Biochemist: The target is a DUF1795 domain-containing protein from Polyangiaceae.

Target sequence: MSDYIIDEASISLPSGWFDRSLNVLGPEPTQDEFKVLISRNEQNGRSLDSFVDQQVKDLSQRLPWFEIQRRGERTVAGARALEVCSTFRDGKAEMFQHQVILAARGRFITITAASLKRVDEACSKTLEQLLATARFQTDR

Starting minibinder: MSDEDKLKEIVFRFKFPDGDEVEIRELVRNPNEKYIENTARILRAHFLTHPDYTSDDIEVEVEVQ

Modelled complex:
Amino acid sequence: MSDYIIDEASISLPSGWFDRSLNVLGPEPTQDEFKVLISRNEQNGRSLDSFVDQQVKDLSQRLPWFEIQRRGERTVAGARALEVCSTFRDGKAEMFQHQVILAARGRFITITAASLKRVDEACSKTLEQLLATARFQTDR
Amino acid sequence: MSDEDKLKEIVFRFKFPDGDEVEIRELVRNPNEKYIENTARILRAHFLTHPDYTSDDIEVEVEVQ
């Protein structure tokens, strides 16, 4: 049994349940220039590097016109993270994703800035500004 | 009361070929079609790139309530 904690509450989860939550963040909905997504994957004994390597390999084999625009290592609130900027096509749509992935509390946390503009520098700059304010929670 | 102040609930349904469905609901003040379409595409792209979702063939349905 484990606690699932959000800012507003905690809930005790049954054995075998996983946190599959997705946070969708963005400016006022009537003017949608970008979205920031926060998602989670169980670490399951994988290193951050092997997780991201496998993800990139899978996407490059599966997604139409998948391209890595930039890839590297960085920090978020003093913690090591990996960074991937990519583009691909989904039908007629061109997708841009700027992803920052880190390990915390047995999970990989992926923070994605997403845009429908190929190689969207404004979207990436907004992500950088948000990450500059990031702090990890301690015990509550 | 004007239509400009009304909140509408947008339901994004993502149907996976294995039979799983994910539903994301958003309250939006005076939504327009471009916002809805862009949001659906961004969310679909998320599922296409998330390692826990193993499908290239995700059907998207949108309902405004």

Structural biologist: Every structure and binding change here is computed, not measured.

Biochemist: Say whether T49V raises predicted binding.

Structural biologist: It doesn't; it lowers it. Thr49, on the binder's helix, rests against target Leu59, Phe88 and Gln97, and hydrogen-bonds to Gln97 and, through a backbone contact, Gln55. Valine keeps the packing but loses those bonds, suggesting this partly polar site wants a hydroxyl. The starting design remains the parent sequence.

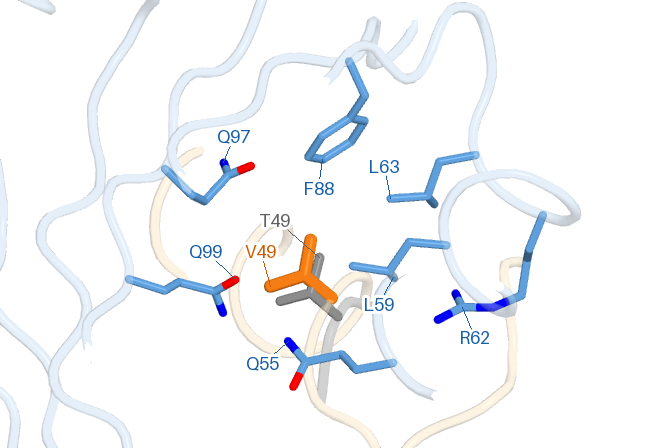
T49V near target Gln55, Leu59, Phe88 and Gln97, with the old side chain gray, the new one orange and target residues blue. The close-ups each come from a single predicted structure, whose polar contacts are dashed; the text counts only contacts that most of the models share.

Biochemist: V22E, R41K and T54V: keep or toss, binding-wise?

Structural biologist: Keep; predicted binding improves, and all three enter the parent sequence. On the binder's second strand, Glu22 brings a negative charge just within reach of target Arg20. On the helix, Lys41 keeps arginine's contact with target Leu116 but leaves Ala93. Loop position 54 makes no stable contact either way. Charge complementarity may help, but no mutation can be credited alone.

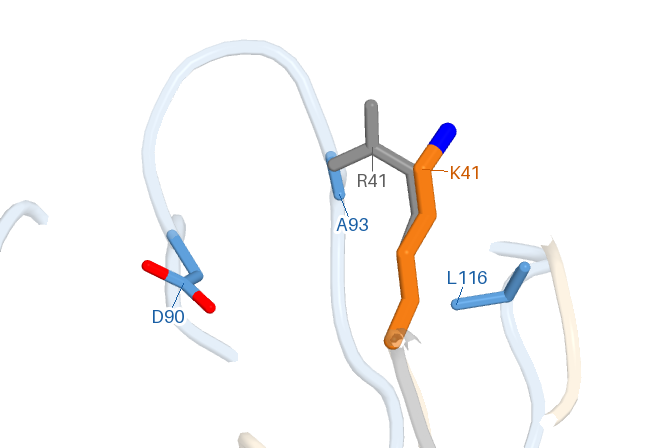
R41K with target Asp90, Ala93 and Leu116.

Biochemist: I need a binder at least as good as the parent sequence. Does L43F, R44L and L48I clear that bar?

Structural biologist: No, it is predicted to fall short. All three are on the helix. Phe43 packs more fully against target Val24, Lys35 and Leu37, but Leu44 forfeits arginine's salt bridge to target Asp90. Ile48 trades a backbone hydrogen bond to target Arg62 and contact with Asp90 for packing against Arg62 and Leu63. The added packing apparently can't repay the polar losses.

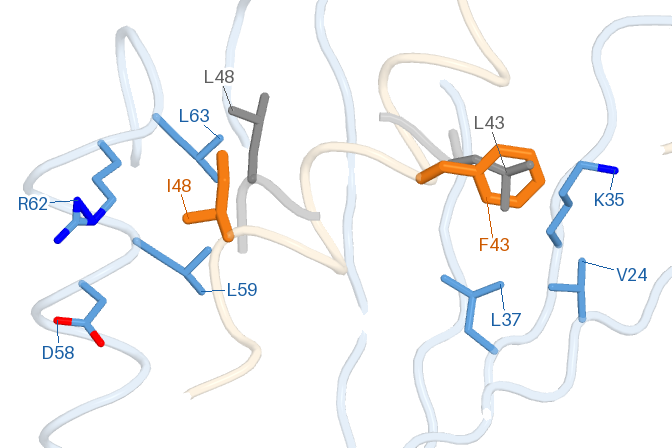
L48I and L43F with target Val24, Lys35, Leu37, Arg62 and Leu63.

Biochemist: How would you describe the impact of A45G on binding?

Structural biologist: Positive, by the prediction, so it joins the parent sequence. The binder's Ala45 lies against target Phe88 and Met95. Glycine gives that up and gains a backbone hydrogen bond to target Gln97. Glycine usually destabilizes a helix, but removing the methyl may let this one sit closer.

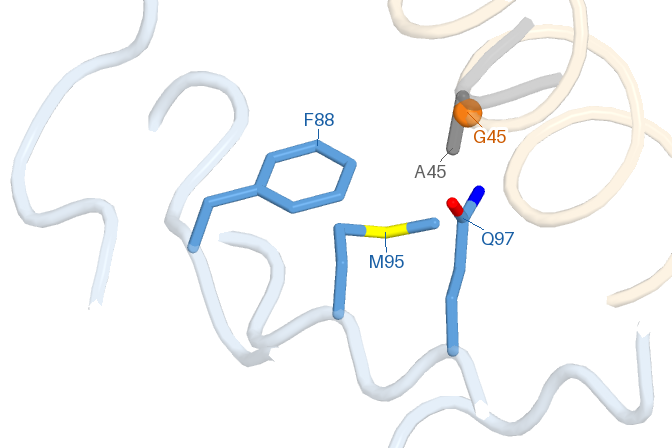
A45G with target Phe88, Met95 and Gln97.

Biochemist: How would E21T, H50D and E61I change the interaction with the target?

Structural biologist: They likely wouldn't change it, so the parent sequence stays. In the loop after the binder's helix, His50 hydrogen-bonds to the backbone of target Arg40, whereas Asp50 bonds to target Asn41, perhaps an even exchange. Strand positions 21 and 61 have no lasting target contact before or after.

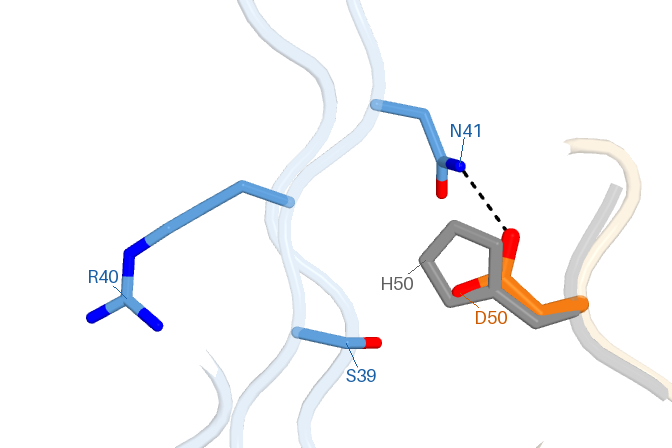
H50D with target Ser39, Arg40 and Asn41.

Biochemist: Say whether D20E, E26F and N32S raise predicted binding.

Structural biologist: They don't; it is flat, and none is kept. On the second strand, Phe26 replaces a salt bridge to target Lys35 with packing against Val24, which may compensate. Either acid at binder position 20 only grazes target Arg20, and Ser32 loses a faint loop contact with target Thr30.

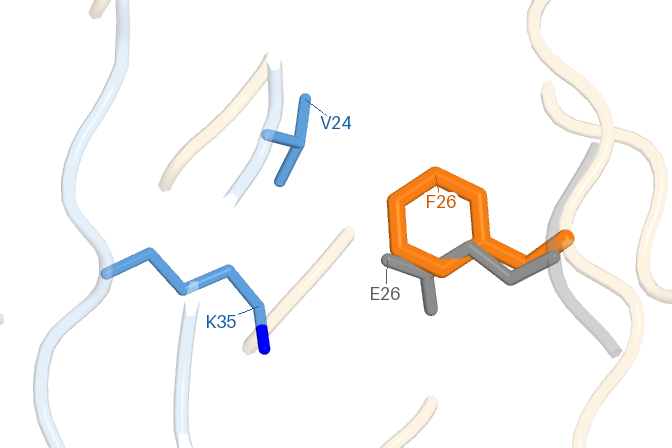
E26F with target Val24 and Lys35.

Biochemist: S2L: keep or toss?

Structural biologist: Either. Predicted binding is unaffected, and serine stays. Neither side chain engages the target from the binder's N-terminal loop.

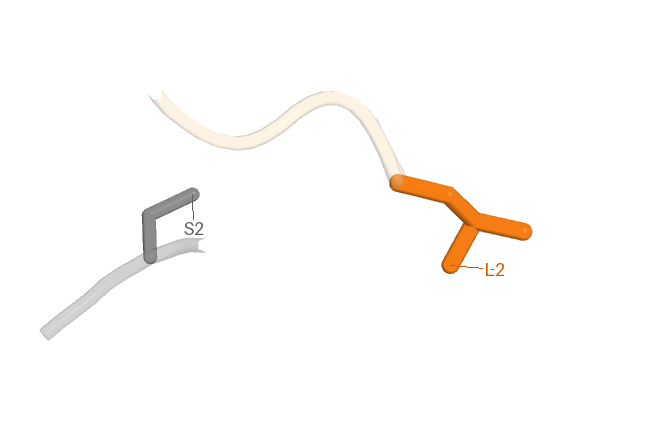
S2L, with the old binder overlaid on the new pose and no target residue close enough to draw.

Biochemist: Does the D20T, E22N and D52A variant at least match the parent sequence?

Structural biologist: No, its predicted binding falls far short. Three binder acids go at once. Strand position 20 loses its light touch on target Arg20, position 22 has no stable contact either way, and loop Ala52 brushes target Asn41 but no longer Arg40. Binder His50 and Ser55 also lose hydrogen bonds. The direct contacts were slight, so I suspect lost attraction to those target arginines.

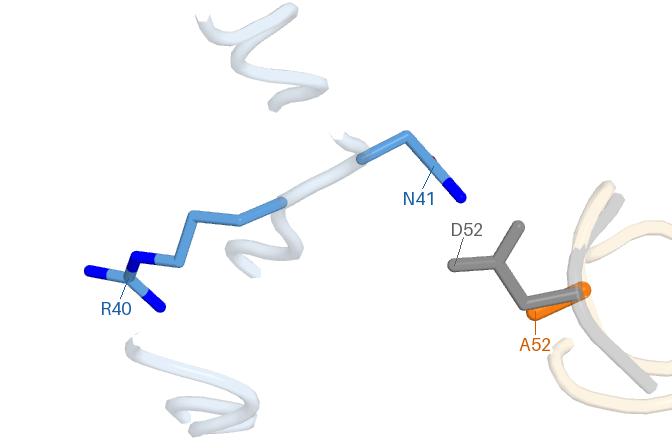
D52A with target Arg40 and Asn41.

Biochemist: How would you describe the impact of F47Y, H50D and V60T?

Structural biologist: Positive, most likely, and this becomes the parent sequence. Asp50 again exchanges the bond to target Arg40 for one to Asn41, which binder Asp52 also bonds. Helix Tyr47 newly skims target Leu22, while strand position 60 stays out of contact. Binder Ile24 and Leu43 now pack against target Leu22 and Val24, respectively. H50D was in a neutral set earlier, so the credit belongs to the combination.

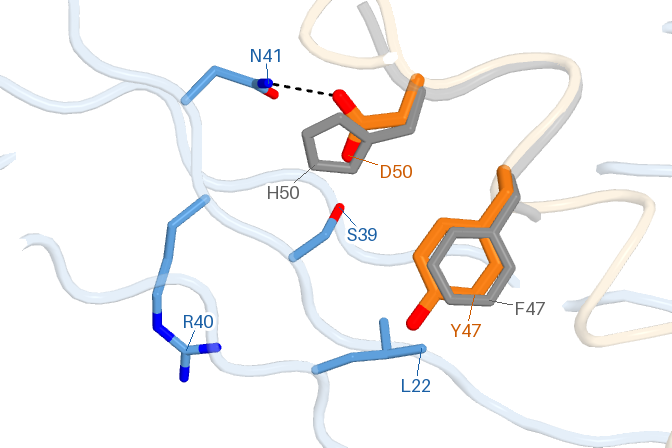
H50D and F47Y with target Leu22, Ser39, Arg40 and Asn41.

Biochemist: How would F14L, D20E and D56V change the interaction?

Structural biologist: They are predicted to weaken it greatly, so they are dropped. No reliable bound arrangement emerges, leaving the new contacts unknown. In the parent sequence, Asp20 now forms a salt bridge with target Arg20, while first-strand Phe14 and loop Asp56 have no stable target contact. D20E was tolerated earlier; shrinking Phe14 might disturb the fold, but that is a guess.

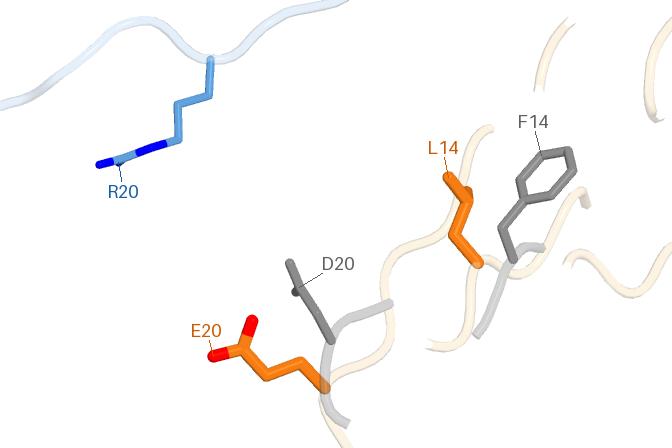
D20E and F14L with target Arg20.

Biochemist: Say whether S2L raises predicted binding in the current parent sequence.

Structural biologist: It doesn't; binding is flat again. The binder's N-terminus still offers leucine nothing to grip on the target, and serine stays.

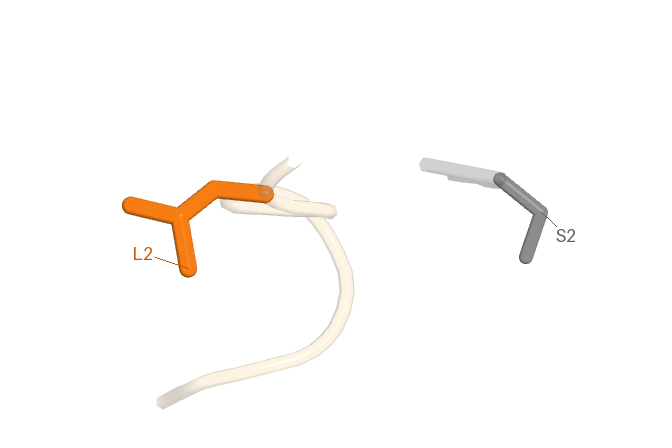
S2L, with the old binder superimposed on the new pose and no target residue near enough to show.

Biochemist: V64L: keep or toss?

Structural biologist: Either. Predicted binding is unchanged, so valine remains. This end of the binder's third strand doesn't engage the target with either residue.

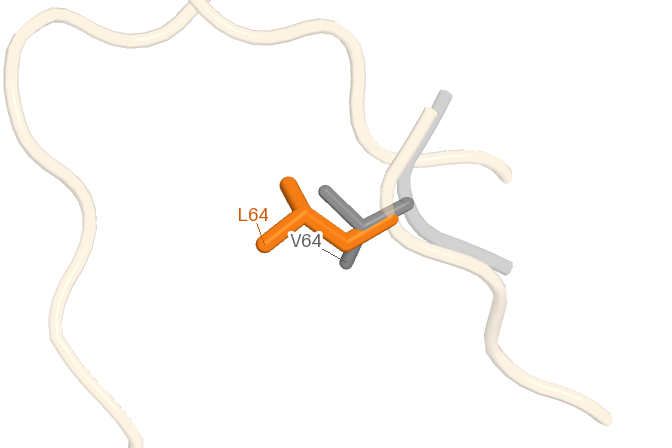
V64L, with no target residue within drawing range.

Biochemist: Is the E22K, L43V and T49H variant at least as good as the parent sequence?

Structural biologist: No, it is predicted to be much worse. Binder Glu22 now pairs with target Arg20, and lysine breaks that salt bridge, probably adding repulsion. Binder Asp20 and Glu26 lose their salt bridges too. On the helix, the smaller Val43 only grazes target Val24, where leucine packed. His49 keeps the packing and hydrogen-bonds to target Gln55 and Gln99, but no longer Gln97. The blame can't be divided.

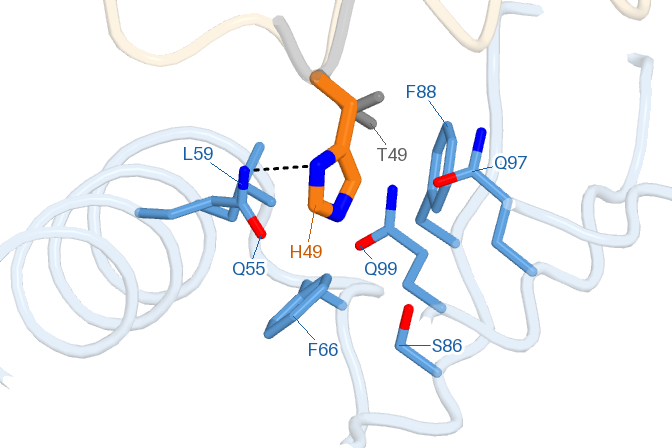
T49H with target Gln55, Leu59, Phe88, Gln97 and Gln99.

Biochemist: How would you describe the impact of D50Q?

Structural biologist: Strongly negative in the prediction, so aspartate stays. The longer, neutral glutamine loses the hydrogen bond to target Asn41 and merely brushes it and Ser39. Binder Asp20 and Glu22 also release target Arg20, and binder Ser55 releases Arg62. Histidine served here earlier, so charge alone is an unlikely explanation. Both histidine and aspartate make a hydrogen bond, which may anchor the loop.

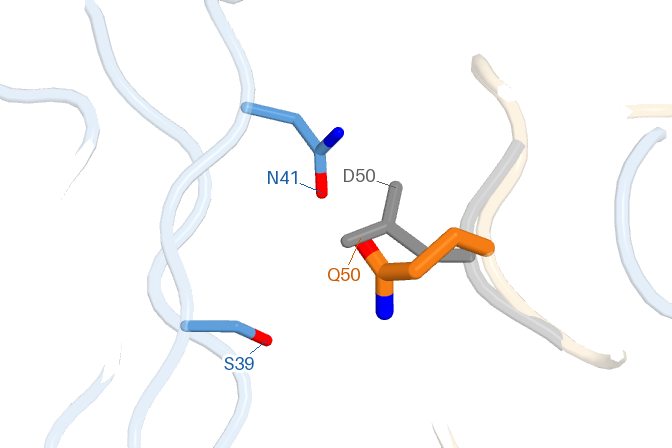
D50Q with target Ser39 and Asn41.

Biochemist: How would M1N, D5M and E59Q change the interaction?

Structural biologist: They likely wouldn't, and the parent sequence stands. The first two lie near the binder's N-terminus and the other on its third strand, all without stable target contact before or after.

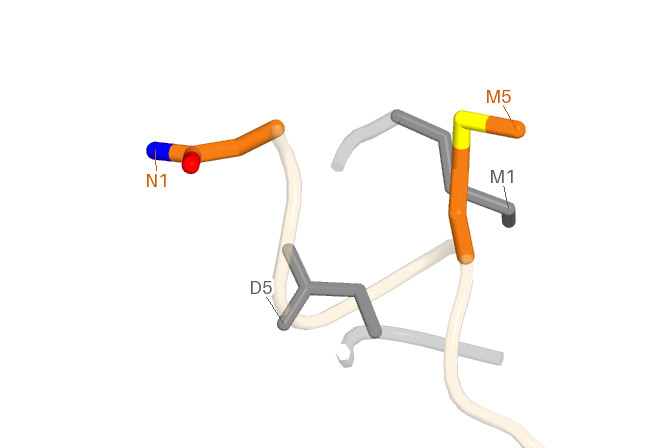
M1N and D5M, with no target residue close enough to draw.

Biochemist: Say whether E26D, T39E and G45M raise predicted binding.

Structural biologist: They don't; they lower it and are discarded. The shorter Asp26 loses the strand's salt bridge to target Lys35, while helix Glu39 packs against that lysine as threonine did. Met45 contacts target Phe88, Met95, Gln97 and Ala114, yet the hydrogen bonds to Gln97 from binder positions 45 and 49 both vanish. Bulk may prop the helix away, consistent with glycine beating alanine, though this round doesn't isolate it.

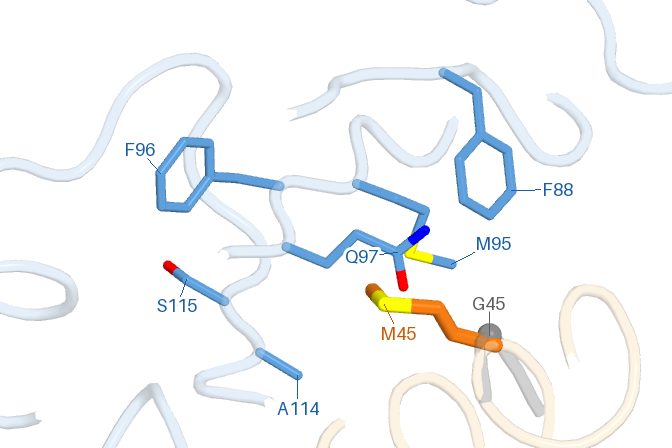
G45M with target Phe88, Met95, Gln97 and Ala114.

Biochemist: N38A, L43Y and D56L: keep or toss?

Structural biologist: Toss; predicted binding worsens sharply. On the helix, Ala38 loses asparagine's hydrogen bond to the backbone of target Gln31 and most of its contact with Leu116. Tyr43 extends leucine's packing on target Val24 to Lys35 and Leu37. Loop Leu56 gains contact with target Arg62, but binder Ser55 stops bonding to it. Again, added packing seems not to offset lost hydrogen bonds.

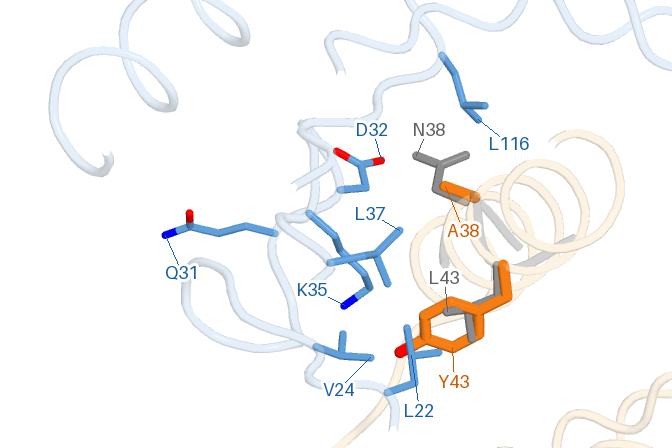
L43Y and N38A with target Val24, Gln31, Lys35, Leu37 and Leu116.

Biochemist: Does the E26D, K34L and D52E variant match the parent sequence or better?

Structural biologist: No, it is predicted to fall short. Asp26 again misses target Lys35, and helix Leu34 loses lysine's packing against target Gln31. Loop Glu52 leaves target Asn41 for a salt bridge with Arg20, while binder Asp20 loses its own. Both acids keep their charge but lose their partners, suggesting that length matters.

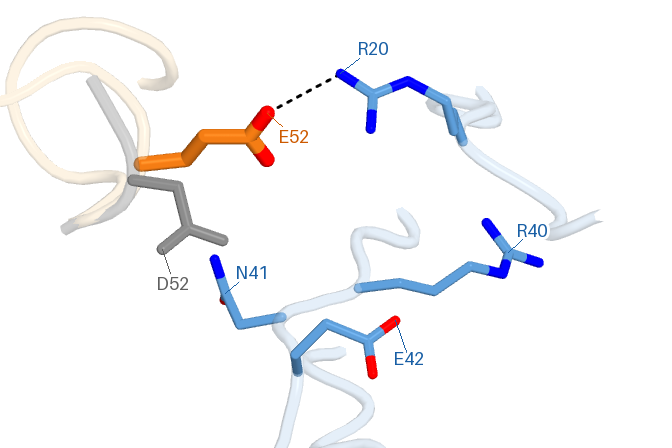
D52E with target Arg20, Arg40, Asn41 and Glu42.

Biochemist: How would you describe the impact of D5M alone?

Structural biologist: Negligible, most likely, so it isn't kept. Neither residue engages the target from this N-terminal loop, so the charge here seems unimportant.

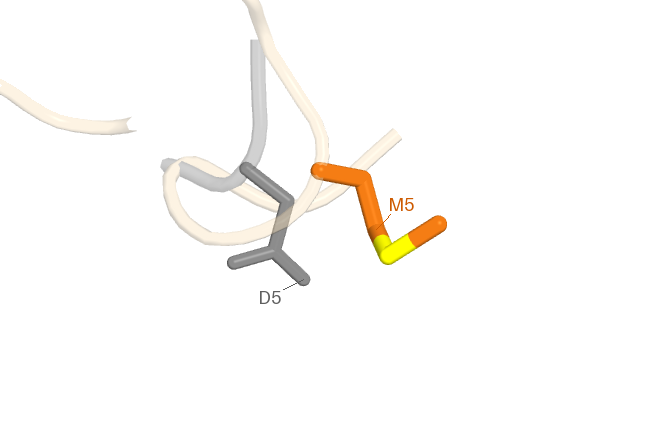
D5M, with no target residue near enough to show.

Biochemist: Which design comes out best overall?

Structural biologist: The one carrying V22E, R41K, A45G, F47Y, H50D, T54V and V60T. It is predicted to bind far better than the start, with a confidently modelled interface.

Final sequence: MSDEDKLKEIVFRFKFPDGDEEEIRELVRNPNEKYIENTAKILRGHYLTDPDYVSDDIETEVEVQ

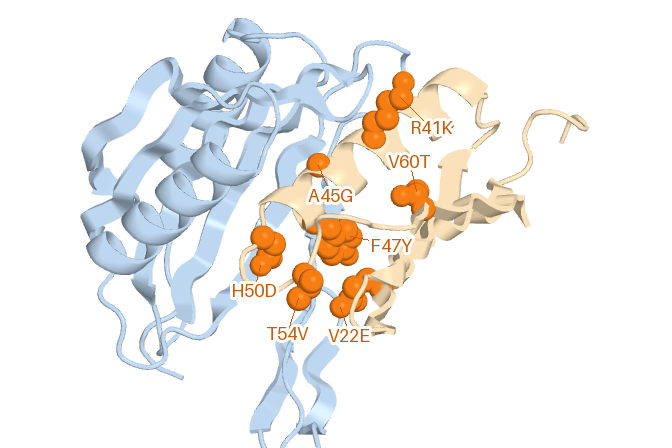
The whole final complex, with the target pale blue, the binder pale orange and side chains differing from the start as orange spheres.

Biochemist: What does this target want from a binder?

Structural biologist: The predictions favor a close-fitting helix combining packing with polar anchors. Single mutations give the clearest evidence: Gly45 and Thr49, both bonding to target Gln97, and Asp50 rather than glutamine beside target Asn41.

Other preferences rest on contacts and combined mutations. Binder Tyr35, Ile42, Leu43 and His46 supply hydrophobic or aromatic surface against target Pro29, Leu116, Val24 and Leu37, respectively. Binder Asn38 bonds to target Gln31, Arg44 pairs with target Asp90, and Leu48 and Ser55 bond to target Arg62. Acids at binder positions 20 and 22 suit target Arg20, and Asp52 suits target Asn41. Binder Glu26 reaches target Lys35 where aspartate doesn't, although phenylalanine appears tolerated.

The predictions argue against bulk at binder position 45, losing the hydroxyl at 49, stripping the acids near target Arg20 and Arg40, and trading several polar anchors for hydrophobic contact. Mutations near the binder's termini are expected to do little.